# Side-chain changes in a minibinder against a DUF3823 protein

The target is a DUF3823 domain-containing protein from unclassified Fulvivirgaceae.

Target sequence: MRKITYIILSAVLIGLVGTGCNEIDDVDPPSSLVQGTLMYNNQAVAVEQSQIWFNLIQSGFAFESDLQMAVDQDGHYSALLFNGNYRVEIGGSAPYSFQGGATSMDLNVSDNQTFDISVVPFFFIPETSASYSISGNTLTATFTVEQPDAAKTLDEVAVFVGDTRIVDASINQDVVIESVAAGDLPGMTGISINVDISGLNKNYVFVRAGARAAGAPWNYSLTQKMNK

Starting binder sequence: MSSYSASVTITIDPDKKSAKIELDQTATTADGKVRSAKSLHPIELDPDLDDDEAFDLLITVARKKLSRRGLTDFTLTRNSDDEITVTATPR

The predicted pose of the binder on its target:
Amino acid sequence: MRKITYIILSAVLIGLVGTGCNEIDDVDPPSSLVQGTLMYNNQAVAVEQSQIWFNLIQSGFAFESDLQMAVDQDGHYSALLFNGNYRVEIGGSAPYSFQGGATSMDLNVSDNQTFDISVVPFFFIPETSASYSISGNTLTATFTVEQPDAAKTLDEVAVFVGDTRIVDASINQDVVIESVAAGDLPGMTGISINVDISGLNKNYVFVRAGARAAGAPWNYSLTQKMNK
Amino acid sequence: MSSYSASVTITIDPDKKSAKIELDQTATTADGKVRSAKSLHPIELDPDLDDDEAFDLLITVARKKLSRRGLTDFTLTRNSDDEITVTATPR
């Protein structure tokens, strides 16, 4: 039986084992913590919460693509993995590719480690270009969309504003979204969008801008909290 | 027969400034070998957020994570005042 002996692993396994909360065996654990960040141009690549992952593949397993390392909305991932050699592939329909054109990367796990992944997003919103201000019930966003993947066609841009840090197109029950089709933009530099935030009742908001290729998930700016 | 199961455990920190989402995955091959992984995601919360509001949002996140893996039929288990697990029917 594979032993998952760290308290965090044992919290999940304890629900299965029943007595694991008493003691953890004093041998070295079989699992290593791998953490990292999706990176482009020295900026974390923000994504939709819950829709972005990597497939972790080990040769000799029948379900080579079933284990997944989820990526949070800020582009971070953290996973407890058994030691070994993995092939890392982009899961599902992600709005980026590996830098350098590879379709997979090697991940060799022998201890706790940092594993940052360099990617080329379809579109990219530099944090230095993104500026937000609130006046009354209007949030104004100004940002620039770059296109690192020259093969993609911009479909639309948007600004997402909500009461919680989860601010995206798919988890949007308290998110105000103002979008503009690419054909209605005068250009991709210095885009300006006003958002009516009168329906958001807290004394702060969370905001990010987005751009997407047709048929693809959004590429986001980094989330910013703003006091009203 | 092969199978895949996953669950998401949501834990709100005692200071209410953050939560942790733990995705636990298990796959069993046709020849009976088992493989698992656990993903850990801290999420910043506003300290003024109501616990019910926080859990409702994070349960939505959890259900989407499970749905993206092809799972359905979600069951919520309240483990404590600060912890809920979302499970789904294996596939």

All structures and binding effects described here are computed, and none has been measured.

## Round 1: R68K

Consider R68K, in the binder's helix, which is predicted to leave binding about the same. The arginine rests against target Q51. Lysine keeps that contact, adds a hydrogen bond to Q51 and reaches target W53, while binder R35 gains a hydrogen bond to target Q58. Exchanging one long, positive side chain for another brings no clear benefit despite these additions, so the starting design remains the parent sequence.

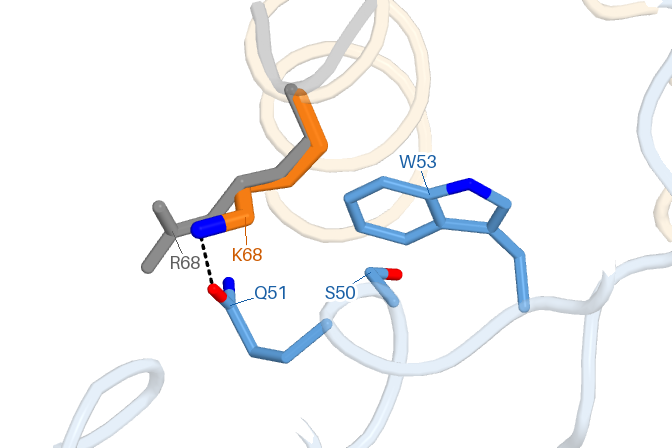
R68K beside target S50, Q51 and W53, with the old side chain in gray, the new one in orange and target residues in blue. Dashes in these pictures mark polar contacts in a single prediction; the text follows the consensus of the predictions, so the two can differ.

## Round 2: K64N

On this prediction, K64N would make binding no different. The helix lysine lies against target I171, whereas the shorter asparagine only grazes S50, Q51, S170 and I171. The lysine's contact apparently contributes little in this setting, and the change is not carried forward.

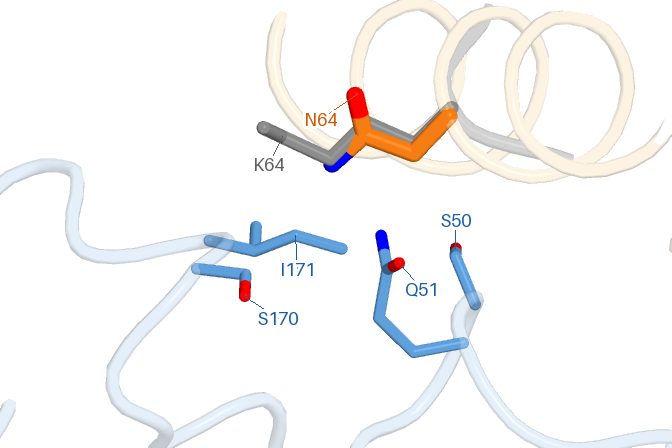
K64N with target S50, Q51, S170 and I171.

## Round 3: K38A

In the model, K38A renders the binder no more or less sticky toward the target. Position 38, on the binder's third strand, forms a backbone-to-backbone hydrogen bond with target L80. Such a bond needs no particular side chain, and alanine preserves it, which probably explains the tolerance. The binder repositions, bringing its T29 against target F61. The parent sequence keeps K38.

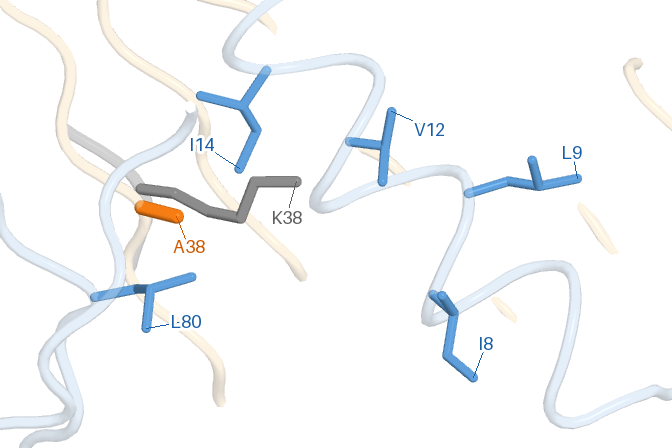
K38A with target L80 and nearby I8, L9, V12 and I14.

## Round 4: Y4G

The predicted effect of Y4G on binding is neutral. The tyrosine, on the binder's first strand, leans on target D66, and glycine has no lasting contact with the target. As the binder settles differently, its D46 meets target K225 and its L40 loses contact with target L80. Either the aromatic ring matters little or the rearrangement compensates for it. Y4 stays.

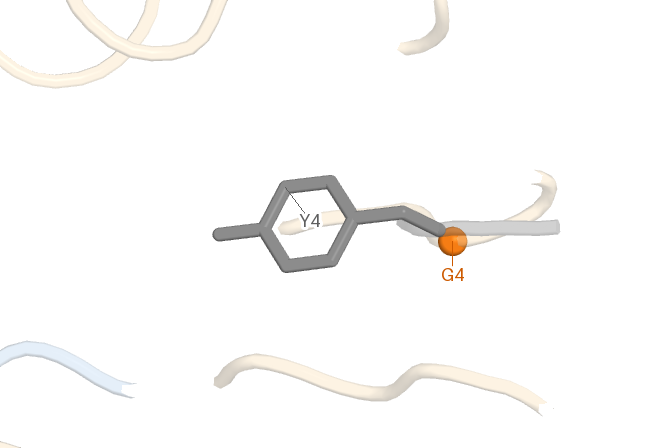
Y4G, with the old binder laid onto the new pose and no target residue close enough to draw.

## Round 5: R68N

Consider R68N, which is expected to improve binding. Where the arginine lies against target Q51, asparagine forms a hydrogen bond to the backbone of target S50. The lysine of round 1 also makes a hydrogen bond, to Q51, without benefit, so simply adding one is not enough. A plausible reading is that this loop suits a short, neutral amide, which can engage the main chain with less flexibility to give up. R68N enters the parent sequence.

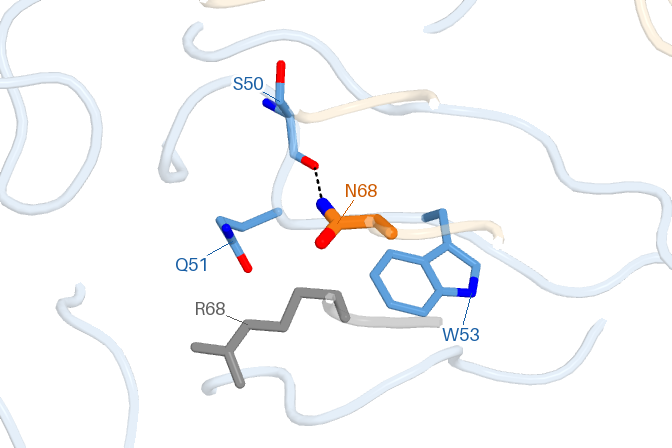
R68N with target S50, Q51 and W53.

## Round 6: R35Q

On this prediction, R35Q would leave binding much as it is. The arginine, on the third strand, sits against target F61. Glutamine holds that contact and forms hydrogen bonds to target Q58 and S65, with the binder in an altered position. These exposed polar groups may be served about as well by water. The change is set aside.

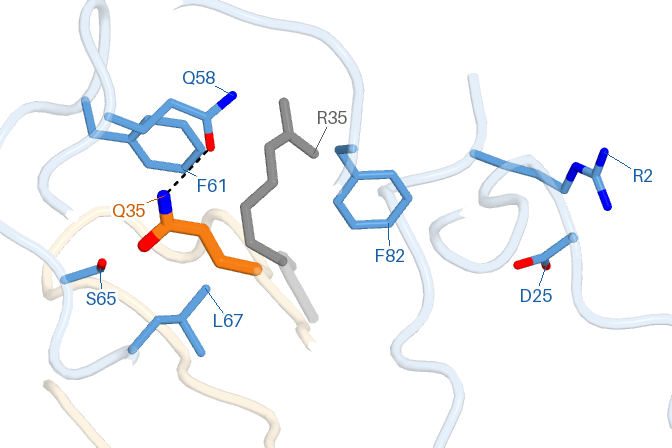
R35Q among target Q58, F61, S65 and L67.

## Round 7: E44R

In the model, E44R renders the binder less sticky toward the target. The glutamate, also on the third strand, lies along target R165 and forms a salt bridge with it. Arginine finds a different partner in target D74, but places its positive charge close to R165.

The binder moves, its D48 gaining a salt bridge to target K225 and its V61 losing a backbone hydrogen bond to target S50. Repulsion from R165 is a likely cause of the decline, and the new salt bridges do not make up for it. E44 is retained.

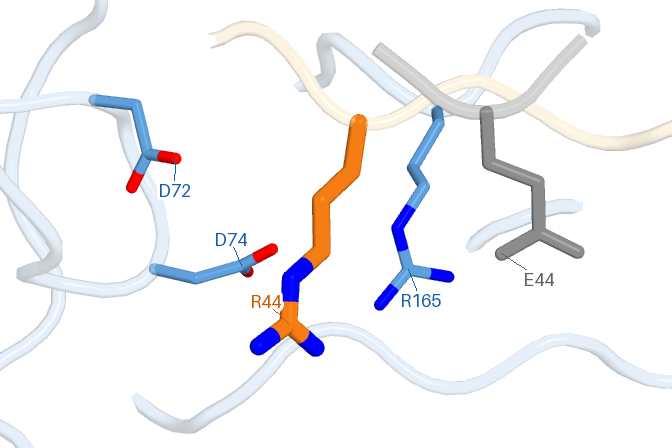
E44R with target D72, D74 and R165.

## Round 8: S39R

The predicted effect of S39R on binding is strongly detrimental. The serine sits on the third strand between binder K38 and L40, whose backbones pair with the target, and it lightly brushes target Q68, M69, A70, S78 and A79. With arginine, the model finds no reliable arrangement for the complex, so there are no new contacts to interpret.

The likely explanation is a lack of room: a bulky, charged side chain here could pry the paired strands apart. A residue with only faint contacts may still be constrained by its surroundings. The parent sequence keeps S39.

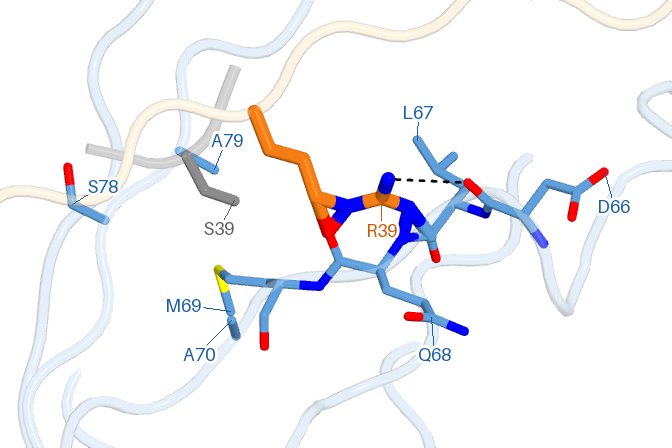
S39R with target Q68, M69, A70, S78 and A79.

## Round 9: K65E

Consider K65E, in the helix, which is predicted to strengthen binding. The lysine merely touches target S50, while glutamate both touches it and forms a hydrogen bond with it, a role well suited to a carboxylate.

The binder also resettles. Its K64 gains a salt bridge to target E48 and a hydrogen bond to the backbone of Q49, and its T60 meets target I171. The benefit may therefore come from better seating of the helix as well as from the glutamate's own bond. K65E joins R68N in the parent sequence.

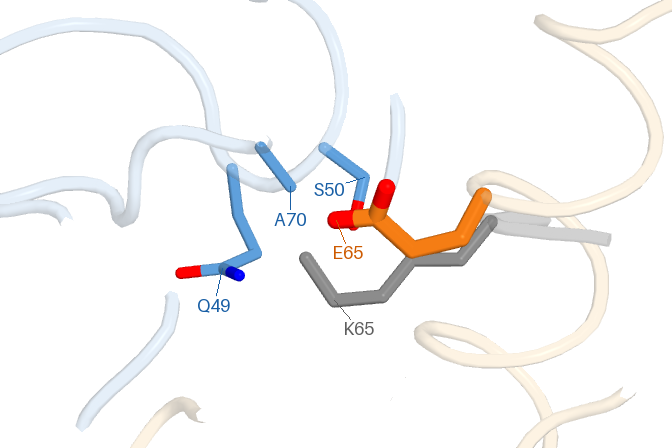
K65E with target Q49, S50 and A70.

## Round 10: N79H

On this prediction, N79H would make no appreciable difference to binding. The asparagine, on the binder's fourth strand, only skims target I7 and L9, and histidine makes no persistent contact. Elsewhere, binder R35 trades its hydrogen bond with target Q58 for one to the backbone of L56, and binder T29 leaves target F61. Position 79 appears peripheral, and the change is dropped.

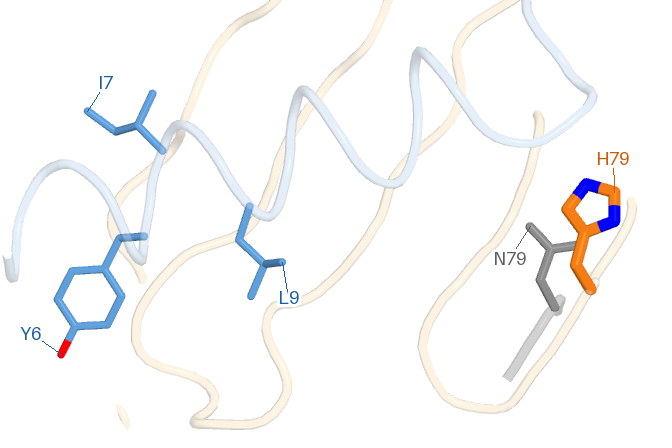
N79H near target Y6, I7 and L9.

## Round 11: R35L

In the model, R35L leaves the binder about as sticky as the parent sequence. Here the arginine forms a hydrogen bond to target Q58 and lies against F61 and L67. Leucine retains only the nonpolar contact with L67, and binder T29 again parts from F61. Since glutamine is also tolerated, position 35 seems to require neither a charge nor a hydrogen bond. R35 stays.

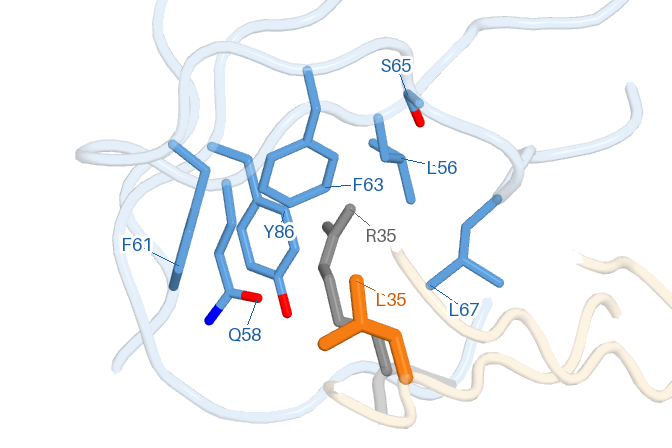
R35L among target L56, Q58, F61, F63 and L67.

## Round 12: E44Q

The computed effect of E44Q on binding is neutral. Glutamine stays against target R165 and replaces the salt bridge with a hydrogen bond, while binder A37 loses contact with target L67. This refines round 7: removing the negative charge costs little, so arginine's penalty more probably comes from its positive charge or its bulk. The parent sequence keeps E44.

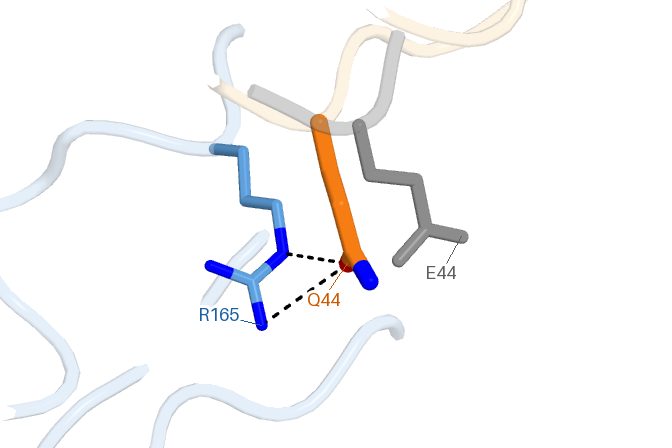
E44Q beside target R165.

## Round 13: K20L

Consider K20L, on the binder's second strand, which is expected to improve binding. Neither lysine nor leucine keeps up any contact with the target. The new contact is elsewhere, between binder L49 and target T164. Leucine might steady the binder's own fold, but the contacts do not explain the gain. K20L is carried forward.

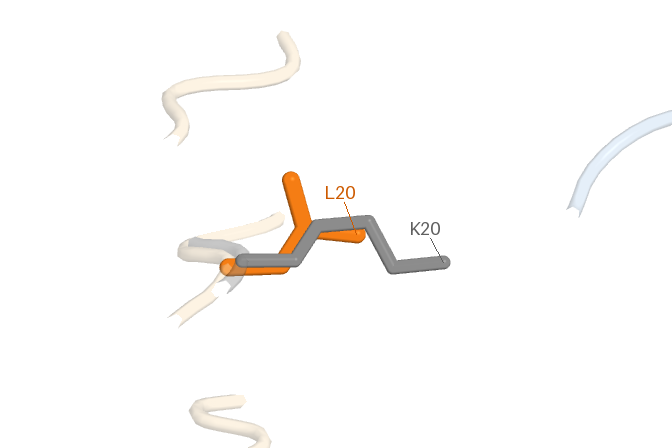
K20L, with no target residue close enough to draw.

## Round 14: K38I

On this prediction, K38I would leave binding essentially unchanged. Like the lysine in the parent sequence, isoleucine touches target L80 and makes the backbone bond to it, and it also reaches target P30.

Binder V34 meets target V27, R35 bonds to the backbone of target S65, and V61 bonds through its backbone to target S50. Meanwhile, binder Y4 and R91 both lose target D66. As with alanine, the backbone bond survives and the side chain seems secondary. The change is not kept.

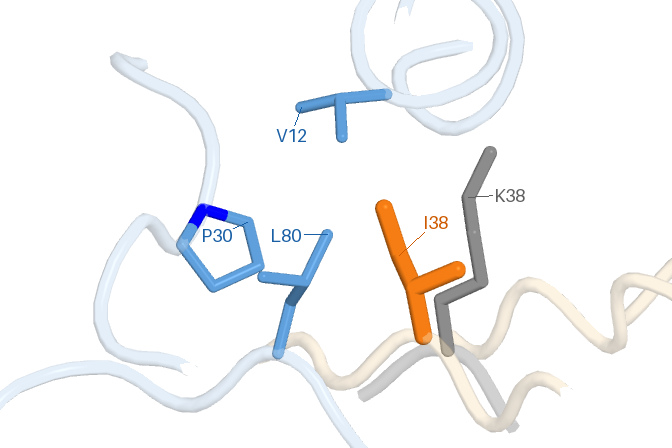
K38I with target V12, P30 and L80.

## Round 15: K33N

In the model, K33N renders the binder neither more nor less sticky. The lysine, on the third strand, lies against the ring of target F61, which the shorter asparagine scarcely reaches. Binder L20 picks up a contact with target L9. The contact with F61 seems dispensable or readily offset, and the parent sequence stands.

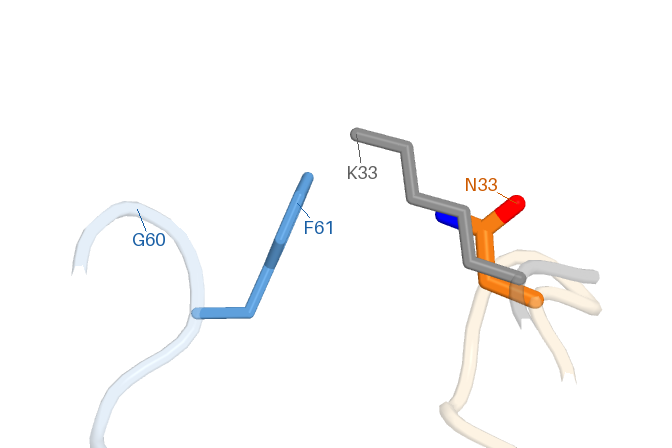
K33N beside target G60 and F61.

## The final design

The best design carries R68N, K65E and K20L. It is predicted to bind far better than the starting design, and its interface is modelled with confidence.

Final binder sequence: MSSYSASVTITIDPDKKSALIELDQTATTADGKVRSAKSLHPIELDPDLDDDEAFDLLITVARKELSNRGLTDFTLTRNSDDEITVTATPR

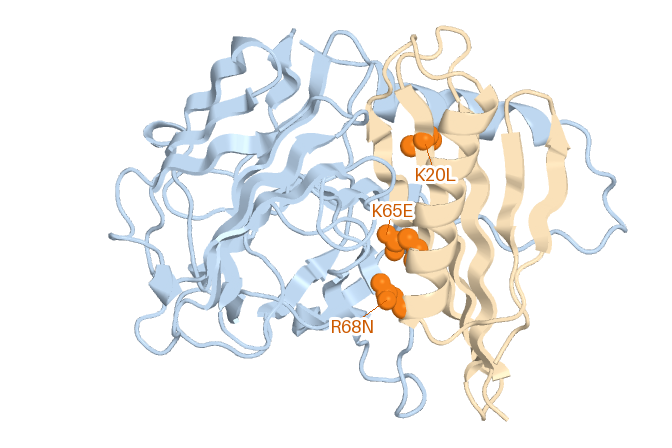
The final complex, with the target in pale blue, the binder in pale orange and the side chains that differ from the start as orange spheres.

## What this target wants from a binder

The predictions favor a binder strand that pairs with the target through its backbone, with positions 38 and 40 bonding to target L80 and S78. Position 38 accepts varied side chains. Position 39 is best left small, as the serine that bonds to the backbone of target A70, and arginine there is the change most to be avoided. Facing target R165, position 44 suits glutamate or glutamine, and a positive charge is disfavored.

On the helix, the predictions favor hydrogen-bonding partners for the loop around target S50: glutamate at 65 and asparagine at 68, in preference to the long, positive residues tried there. Binder K64 reaches target E48 in the final design, though its replacement is tested only before that salt bridge forms. Binder L57 against target T164 and I166, and the salt bridges from binder E53 and D46 to target K202 and K225, extend the interface but remain untested.

Positions 4, 33, 35 and 79 tolerate the changes tried, and leucine is favored at 20 for reasons the contacts leave open. Extra contacts alone often bring no predicted gain. The clearest preferences are for a small residue within the strand pairing, no like charge beside target R165, and well-placed polar groups at target S50.